How can a binder grip a helical surface where oily side chains lie among charged ones? It must cover the nonpolar patches while leaving each charge a partner or access to water. That is the problem posed by this site on a HEPN domain-containing protein from Xanthomonadales.

Target sequence: MSGRWFLKVYENFHYQDEDETYECGPYASASHAVSAARGIVDDSLRKEKPHSQSVDQLLKRYRQFGEDPVVLGPDDVEFSAWTYAESRAPQIFAEPPSEDEED

Starting nanobody: QVQLQESGGGLEQPGGSLRLSCATSGVISRITVMGWYRQAPGKQRELVATFSSGGVKFYADFVEGRFTISRDNAKNTVYLQMNGLRPEDTAVYYCHAITYDDITDDYNSYWGQGTQVTVSS

Predicted complex (target, then binder):
Amino acid sequence: MSGRWFLKVYENFHYQDEDETYECGPYASASHAVSAARGIVDDSLRKEKPHSQSVDQLLKRYRQFGEDPVVLGPDDVEFSAWTYAESRAPQIFAEPPSEDEED
Amino acid sequence: QVQLQESGGGLEQPGGSLRLSCATSGVISRITVMGWYRQAPGKQRELVATFSSGGVKFYADFVEGRFTISRDNAKNTVYLQMNGLRPEDTAVYYCHAITYDDITDDYNSYWGQGTQVTVSS
Repeated sequence: MSGRWFLKVYENFHYQDEDETYECGPYASASHAVSAARGIVDDSLRKEKPHSQSVDQLLKRYRQFGEDPVVLGPDDVEFSAWTYAESRAPQIFAEPPSEDEED
Repeated sequence: QVQLQESGGGLEQPGGSLRLSCATSGVISRITVMGWYRQAPGKQRELVATFSSGGVKFYADFVEGRFTISRDNAKNTVYLQMNGLRPEDTAVYYCHAITYDDITDDYNSYWGQGTQVTVSS
């Protein structure tokens, strides 16, 4: 019997109108699910960074256009995409420009 | 409006230590991130460390384990303990806070005036 950890990912309508949520998983553990959720938030922040002139604008754009993963599983786990994004945005905004090469 | 006041800067020798403090006042229940930035003459301001409302800490690579960010139990003051100081740490250090207003759905930034750290033999 494998672990039953999933993500339910909420999307803001301004960016994608087709679906309010989608699911990812399964993951074998809470830590794998949380790691995947952090990656989704990181990708969201990086997508908004070129359109942001400050960290607070980056956070505002993430809230409007980003993805909000929620960790679901057999036990409670404390993960908040908002709290993580708030801690992460200064780091991502400070990264040197190293765009994906248009992949 | 959030107001930030830094203290604890000064002159130190290489290998020495300083502890910077940043006191906040105003409407602070909505502070989401506090952090320290630094700016040396002729250089761009750069992130040193952050402390989020969720308790997550981040340090820039150049810190190399020498600095520690912390918050006291009163949670209105954030500190930067700076050990193993080097001449390249010479800069003005700025406290930074980001707030979120859930009524207006807005984030705002606030900066302190800065405190000078000088490391020379």

Every structure here, and every gain or loss, is computed rather than measured. Numbering runs sequentially along each chain, without an antibody scheme.

At the start, the binder's CDR3 loop lies against target V55, D56, L59, K60 and R63 and reaches E86, while CDR1, CDR2 and the framework meet the target helix from E86 to A94. Each candidate edits the template, the best binder so far, and its edits carry forward only if it replaces that template.

## Candidate 1

What happens with T to W at position 50 and F to Y at position 58?

Result: This is a far poorer predicted binder. In the template's CDR2, T50 rests on target P90 and F58 on target Q91. The candidate cannot be placed reliably, so its contacts are unknown. Tryptophan may be too bulky for threonine's space.

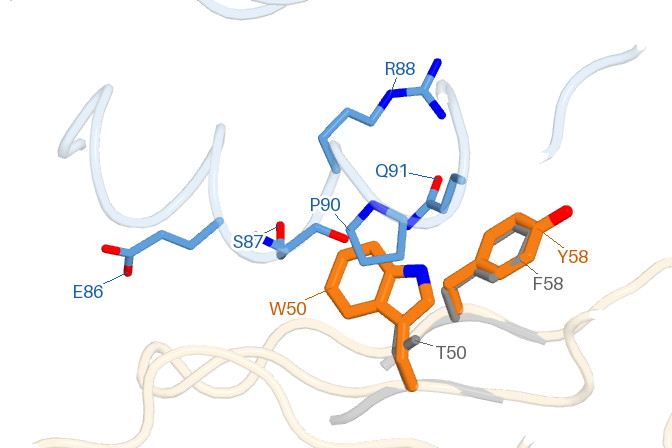
T to W at position 50 and F to Y at position 58, overlaid on the template near target P90 and Q91, with old side chains gray, new ones orange and target residues blue. Throughout, dashed lines are the polar contacts of just the one model drawn; the text counts only contacts that most of the models share.

## Candidate 2

How do F to Q at position 58 and Y to W at position 107 fare?

Result: They are expected to hurt greatly. Binder Y107 lies against target D56, L59 and K60 and hydrogen-bonds to target E86. No dependable fit emerges; the larger ring at 107 or the missing ring at 58 could be responsible.

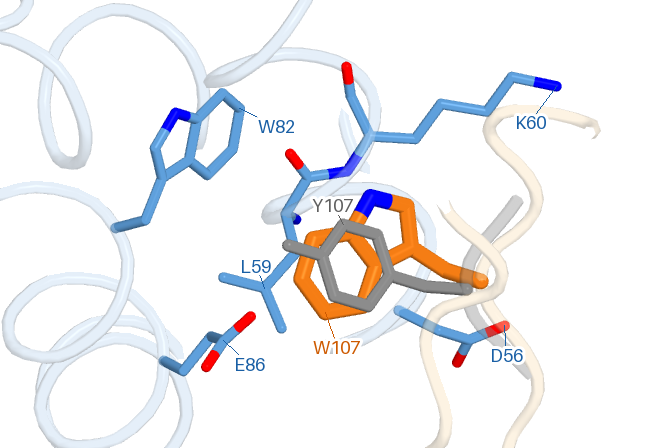
Y to W at position 107, overlaid near target D56, L59, K60 and E86.

## Candidate 3

What about F to S at position 58 with Y to W at position 100?

Result: The candidate is a poorer predicted binder. It gives up the ring against target Q91 and the tyrosine that hydrogen-bonds to target R63. Where the replacements sit is uncertain.

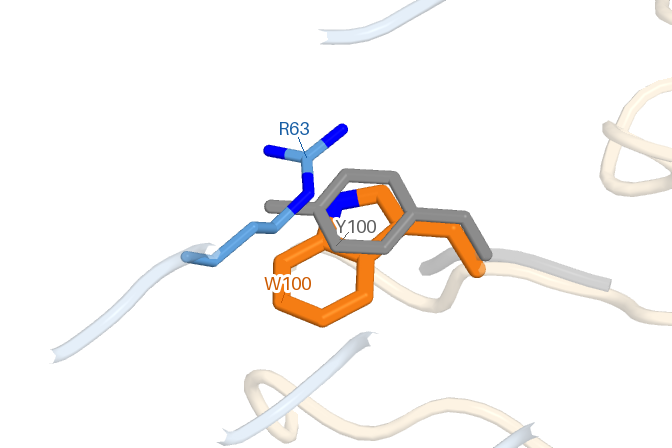
Y to W at position 100, beside target R63.

## Candidate 4

What follows from S to R at position 52, V to T at position 56, Y to N at position 107 and S to M at position 109?

Result: Predicted binding is far poorer. Binder S52 and V56 originally meet target S87, while binder Y107 and S109 hydrogen-bond to target E86 and D56, respectively. With both loops altered and no clear placement, the cause stays open.

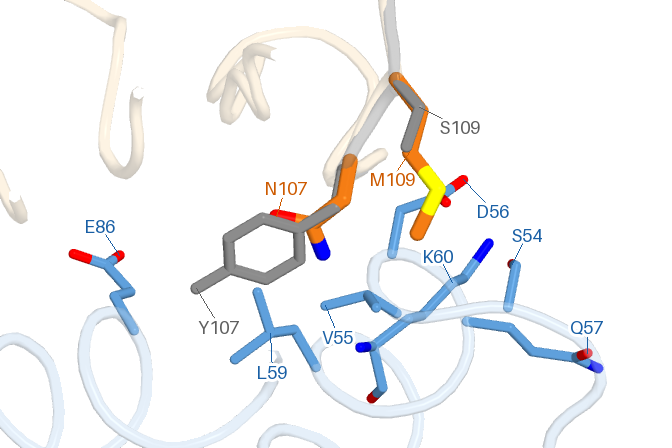
Y to N at position 107 and S to M at position 109, overlaid near target D56 and E86.

## Candidate 5

Does it help to combine F to Y at position 58 with Y to F at position 107?

Result: The pair is expected to hurt badly, and no trustworthy complex emerges. Phenylalanine at binder position 107 keeps the ring but lacks the hydroxyl for bonding to target E86. A large ring may fit poorly beside that charge without it.

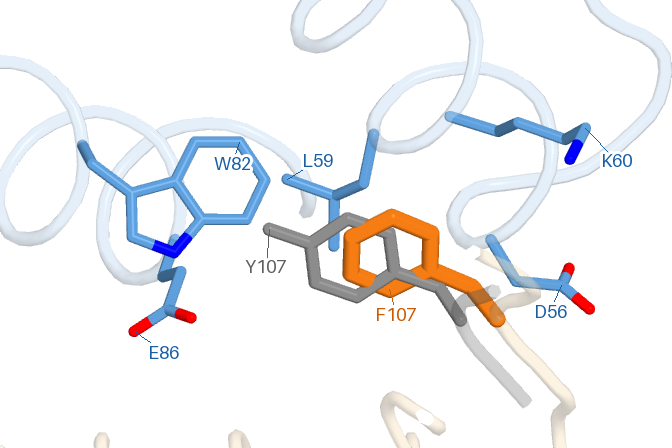
Y to F at position 107, among target D56, L59, K60 and E86.

## Candidate 6

How does CDR3 respond to Y to T at position 100 and D to E at position 106?

Result: A much poorer predicted binder results, with no settled orientation. Threonine removes the ring lying on target R63, and glutamate lengthens the acid paired with target K60. Keeping a charge need not preserve a salt bridge, though either edit could be at fault.

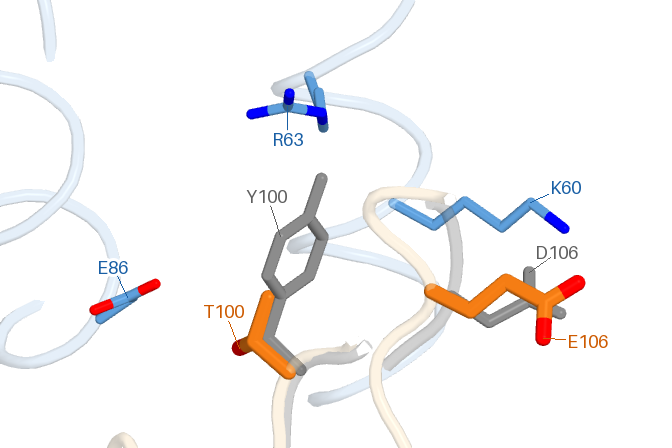
Y to T at position 100 and D to E at position 106, overlaid near target K60 and R63.

## Candidate 7

What comes of V to N at position 33, S to R at position 52, F to R at position 58 and Y to R at position 100?

Result: These edits are expected to hurt severely. The original residues touch target E86, S87, Q91 and R63, respectively. New contacts cannot be assigned, but binder R100 might repel target R63.

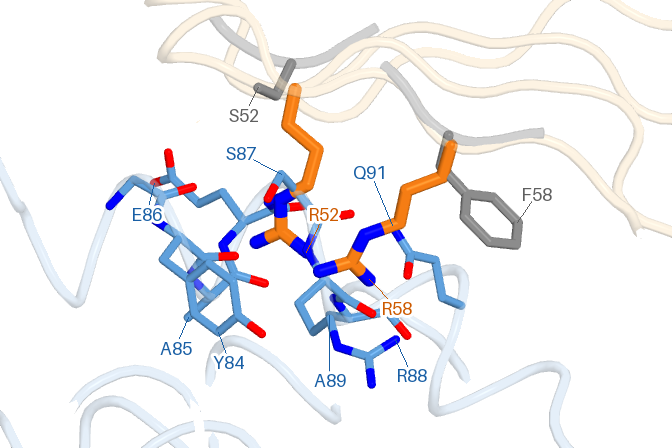
S to R at position 52 and F to R at position 58, overlaid near target S87 and Q91.

## Candidate 8

What if F to Q at position 58 accompanies Y to F at position 107?

Result: This is a far poorer predicted binder, of uncertain placement. It loses the ring on target Q91 and the hydroxyl directed at target E86. Candidate 5 also carries F107, which casts suspicion on that residue without isolating it.

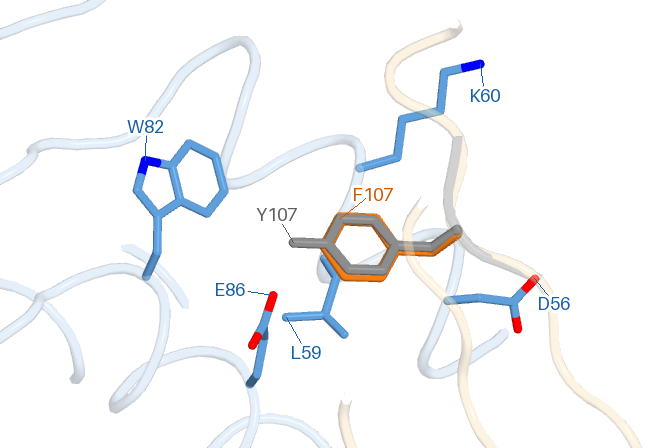
Y to F at position 107, overlaid near target L59, W82 and E86.

## Candidate 9

What is the effect of G to D at position 54, Y to F at position 100, T to Y at position 104 and Y to V at position 107?

Result: Together they are expected to help, and this becomes the template. Binder F100 loses the hydrogen bond to target R63 but stays against it and reaches target W82. Binder V107 gives up target L59 and E86, keeps D56 and K60, adds W82 and makes a backbone hydrogen bond to K60.

Binder T32 now hydrogen-bonds to target E86, and binder F58 extends over target P90 and A94, while binder D106 loses its salt bridge. Binder D54 only grazes the target and Y104 makes no lasting contact. Nonpolar cover for target W82 plausibly contributes, but no edit can claim the gain alone.

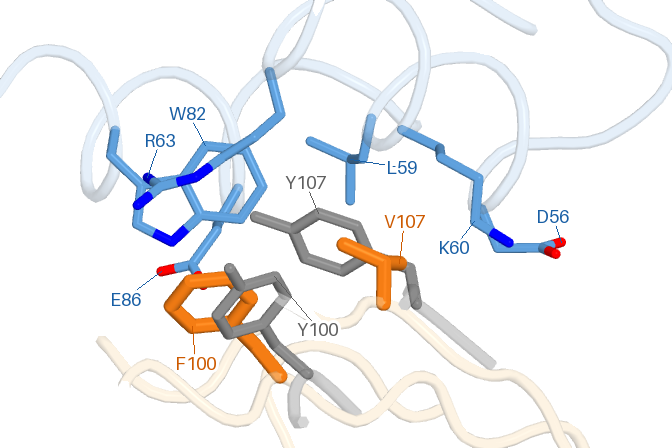
Y to V at position 107 and Y to F at position 100, near target K60, R63 and W82.

## Candidate 10

How do V to H at position 56 and I to V at position 98 compare with the template?

Result: They make a much poorer predicted binder, which cannot be positioned with confidence. Binder I98 sits against target V55, D56 and L59, so shortening it may leave a gap. Histidine could also crowd target S87, where binder V56 rests.

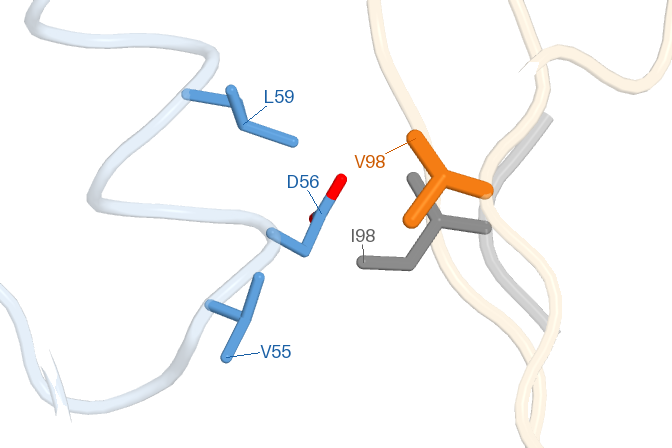
I to V at position 98, beside target V55, D56 and L59.

## Candidate 11

What about F to Y at position 58 with V to Y at position 107?

Result: This is a better predicted binder, and both edits carry forward. Binder Y107 regains target L59 and the hydrogen bond to E86, leaving K60 and W82. Binder Y58 keeps only target Q91, while binder V33 and L47 pick up target P90 and A94, respectively. The salt bridge from binder D106 returns as binder T32 loses its hydrogen bond. These trades do not clearly explain the gain.

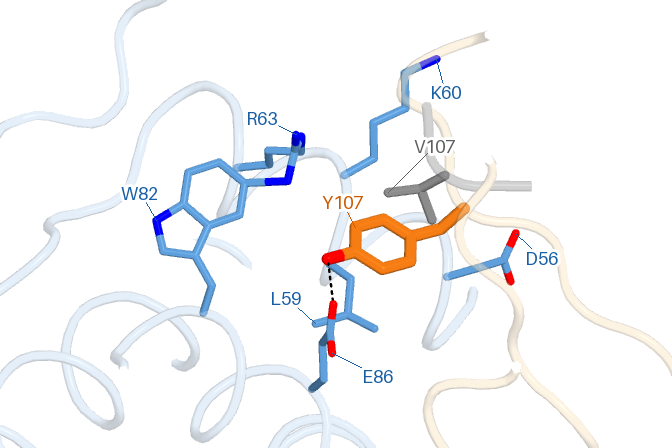
V to Y at position 107, among target D56, L59, W82 and E86.

## Candidate 12

What happens with V to W at position 33, I to L at position 98, F to W at position 100 and N to K at position 108?

Result: The set is expected to hurt greatly. In the template, V33 meets target P90, I98 target V55 and L59, and F100 target R63, while N108 just brushes target D56. Larger or differently branched side chains may not fit, though no reliable structure shows this.

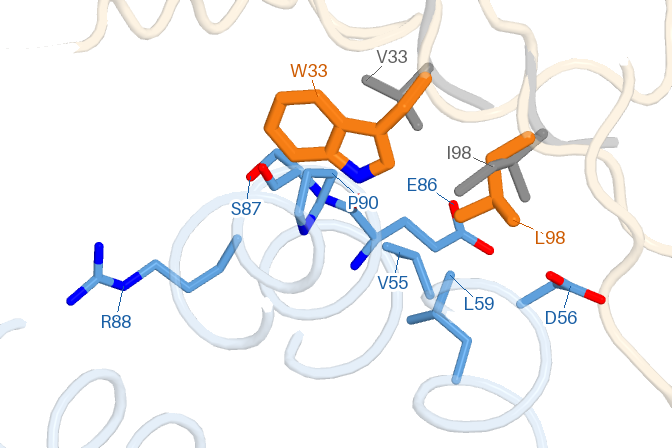
V to W at position 33 and I to L at position 98, overlaid near target V55, L59 and P90.

## Candidate 13

How do R to K at position 30 and Y to V at position 107 fare?

Result: They are expected to help, and the candidate becomes the template. Binder R30 forms a salt bridge with target E86, whereas K30 has no stable partner. Binder V107 also leaves E86, but touches target D56, L59, K60 and W82 and restores the backbone hydrogen bond to K60.

As in candidate 9, binder T32 bonds to target E86 and binder D106 loses its salt bridge. The compact valine may let the loops settle differently, although its effect is not separated from that of K30.

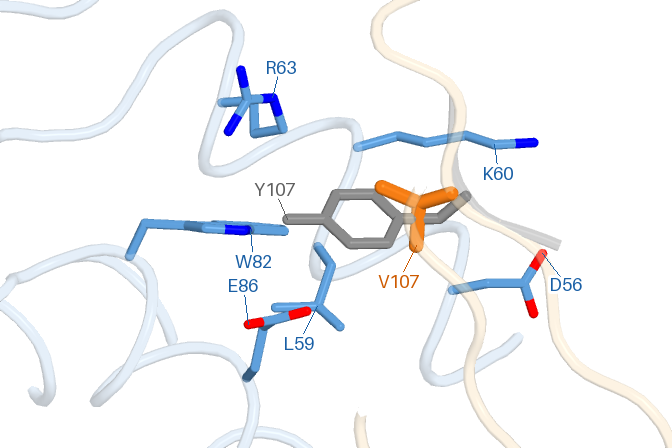
Y to V at position 107, among target D56, L59, K60 and W82.

## Candidate 14

What follows from Y to N at position 58, F to I at position 100, V to D at position 107 and S to G at position 109?

Result: Predicted binding is far poorer, with no convincing placement. The edits remove the rings on target Q91, R63 and W82, and the serine that hydrogen-bonds to target D56. Aspartate at binder position 107 would probably sit badly near nonpolar L59 and acidic D56 of the target.

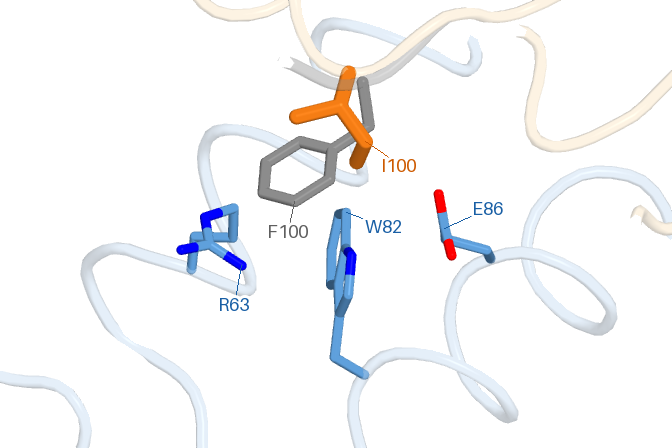
F to I at position 100, overlaid near target R63 and W82.

## Candidate 15

What comes of T to S at position 32 and N to R at position 108?

Result: The pair is expected to hurt badly, leaving the geometry unresolved. Binder T32 both touches and hydrogen-bonds to target E86; serine keeps its hydroxyl but drops its methyl. Binder N108 skims target D56 and K60, where arginine could bring crowding or repulsion from the lysine.

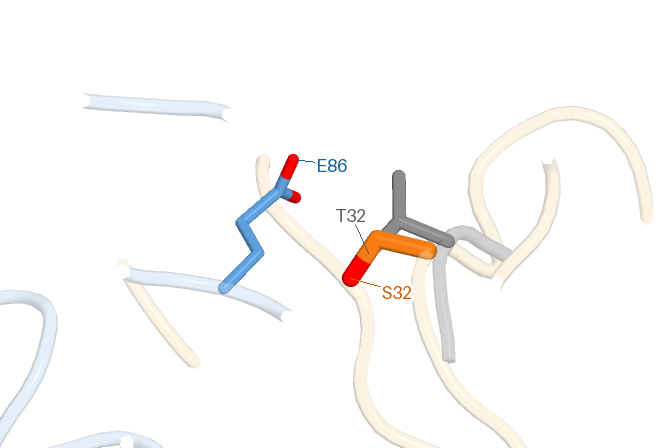
T to S at position 32, overlaid near target E86.

## Candidate 16

What if N to R at position 108 comes with Y to F at position 58 instead?

Result: Again the candidate is a far poorer predicted binder, without a dependable fit. Phenylalanine and tyrosine at binder position 58 have both rested on target Q91 in templates, so R108, shared with candidate 15, is the likelier cause.

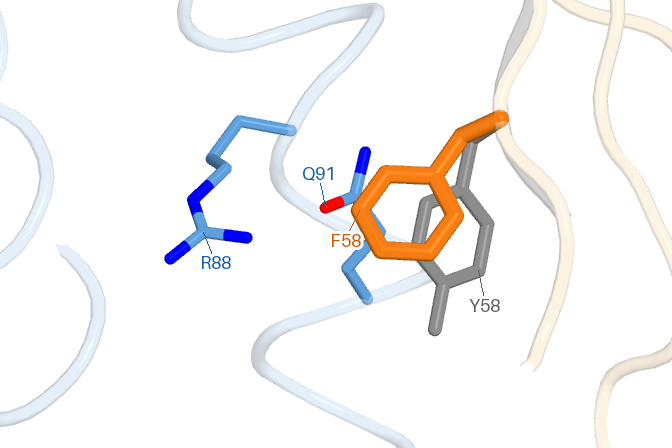
Y to F at position 58, overlaid near target R88 and Q91.

## Candidate 17

What is the effect of I to T at position 28, Y to F at position 58, V to Y at position 107 and N to S at position 108?

Result: They are expected to hurt. Binder F58 keeps target Q91, and positions 28 and 108 make little or no contact. Binder Y107 bonds to target E86 in place of binder T32, and binder positions 100 and 107 both lose target W82. The restored salt bridge from binder D106 to target K60 apparently does not compensate.

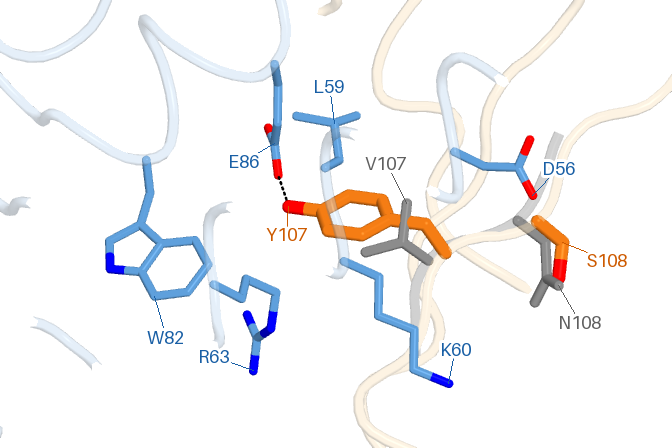
V to Y at position 107 and N to S at position 108, near target D56, W82 and E86.

## Candidate 18

How about D to R at position 54, Y to F at position 58, F to I at position 100 and D to S at position 105?

Result: This is a much poorer predicted binder, and its contacts cannot be read. The template holds target R63 with the F100 ring and a salt bridge from D105. Removing both may matter more than the edits near target T83 and Q91.

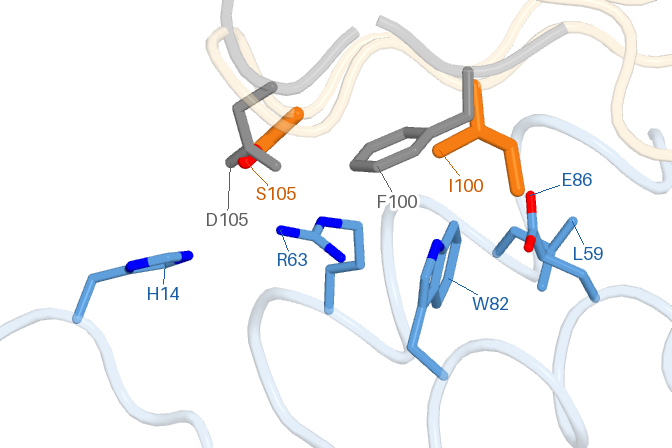
F to I at position 100 and D to S at position 105, overlaid near target R63 and W82.

## Candidate 19

What happens with I to T at position 28, S to A at position 52, Y to F at position 58 and V to Y at position 107?

Result: A poorer predicted binder results. Binder A52 settles against target S87 and binder Y107 bonds to target E86, but position 107 loses target W82 and the backbone bond to K60. As in candidate 17, binder T32 loses its hydrogen bond and binder I98 leaves target P90, suggesting that the shared edits are responsible.

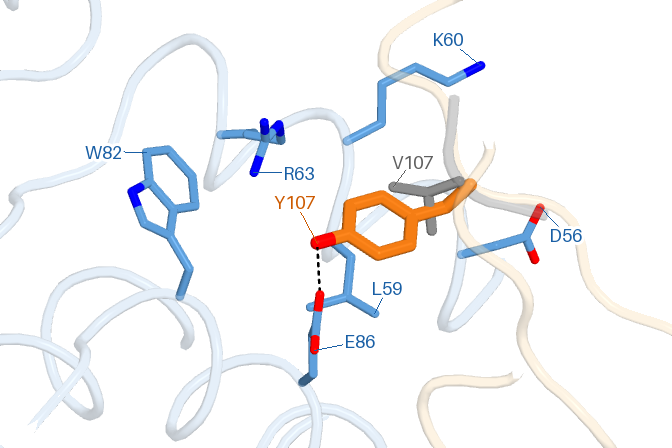
V to Y at position 107, among target K60, R63, W82 and E86.

## What the target wants

Candidate 13 is the best design overall and a far better predicted binder than the start, though its modelled interface is only moderately certain. It differs from the start by carrying K30, D54, Y58, F100, Y104 and V107.

Final sequence: QVQLQESGGGLEQPGGSLRLSCATSGVISKITVMGWYRQAPGKQRELVATFSSDGVKYYADFVEGRFTISRDNAKNTVYLQMNGLRPEDTAVYYCHAITFDDIYDDVNSYWGQGTQVTVSS

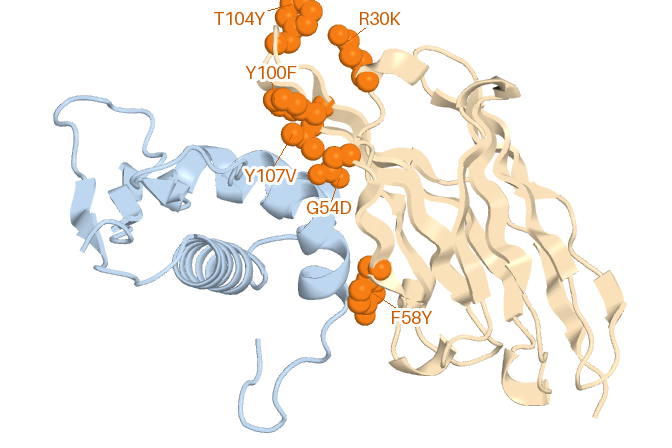
The final complex, with the target pale blue, the binder pale orange and side chains that differ from the start as orange spheres.

Because edits always come in groups, preferences at single positions are inferences. In CDR3, the predictions favor nonpolar side chains with polar partners nearby: I98 on target V55, L59 and P90, an aromatic F100 on target R63 and W82, an acidic D105 for target R63, and S109 to hydrogen-bond with target D56. Binder position 107 depends on context: valine, which reaches target W82, and tyrosine, which bonds to target E86, each appear in improvements, with valine in the best design.

Along the other helix, the predictions favor small binder residues, T32 and V33, at target E86, binder L47 and T50 over target P90, and a ring at binder position 58, preferably tyrosine, against target Q91. They disfavor combinations that introduce tryptophan or arginine at the interface, remove the rings at binder positions 58 or 100, reshape binder I98, or put phenylalanine, asparagine or aspartate at binder position 107.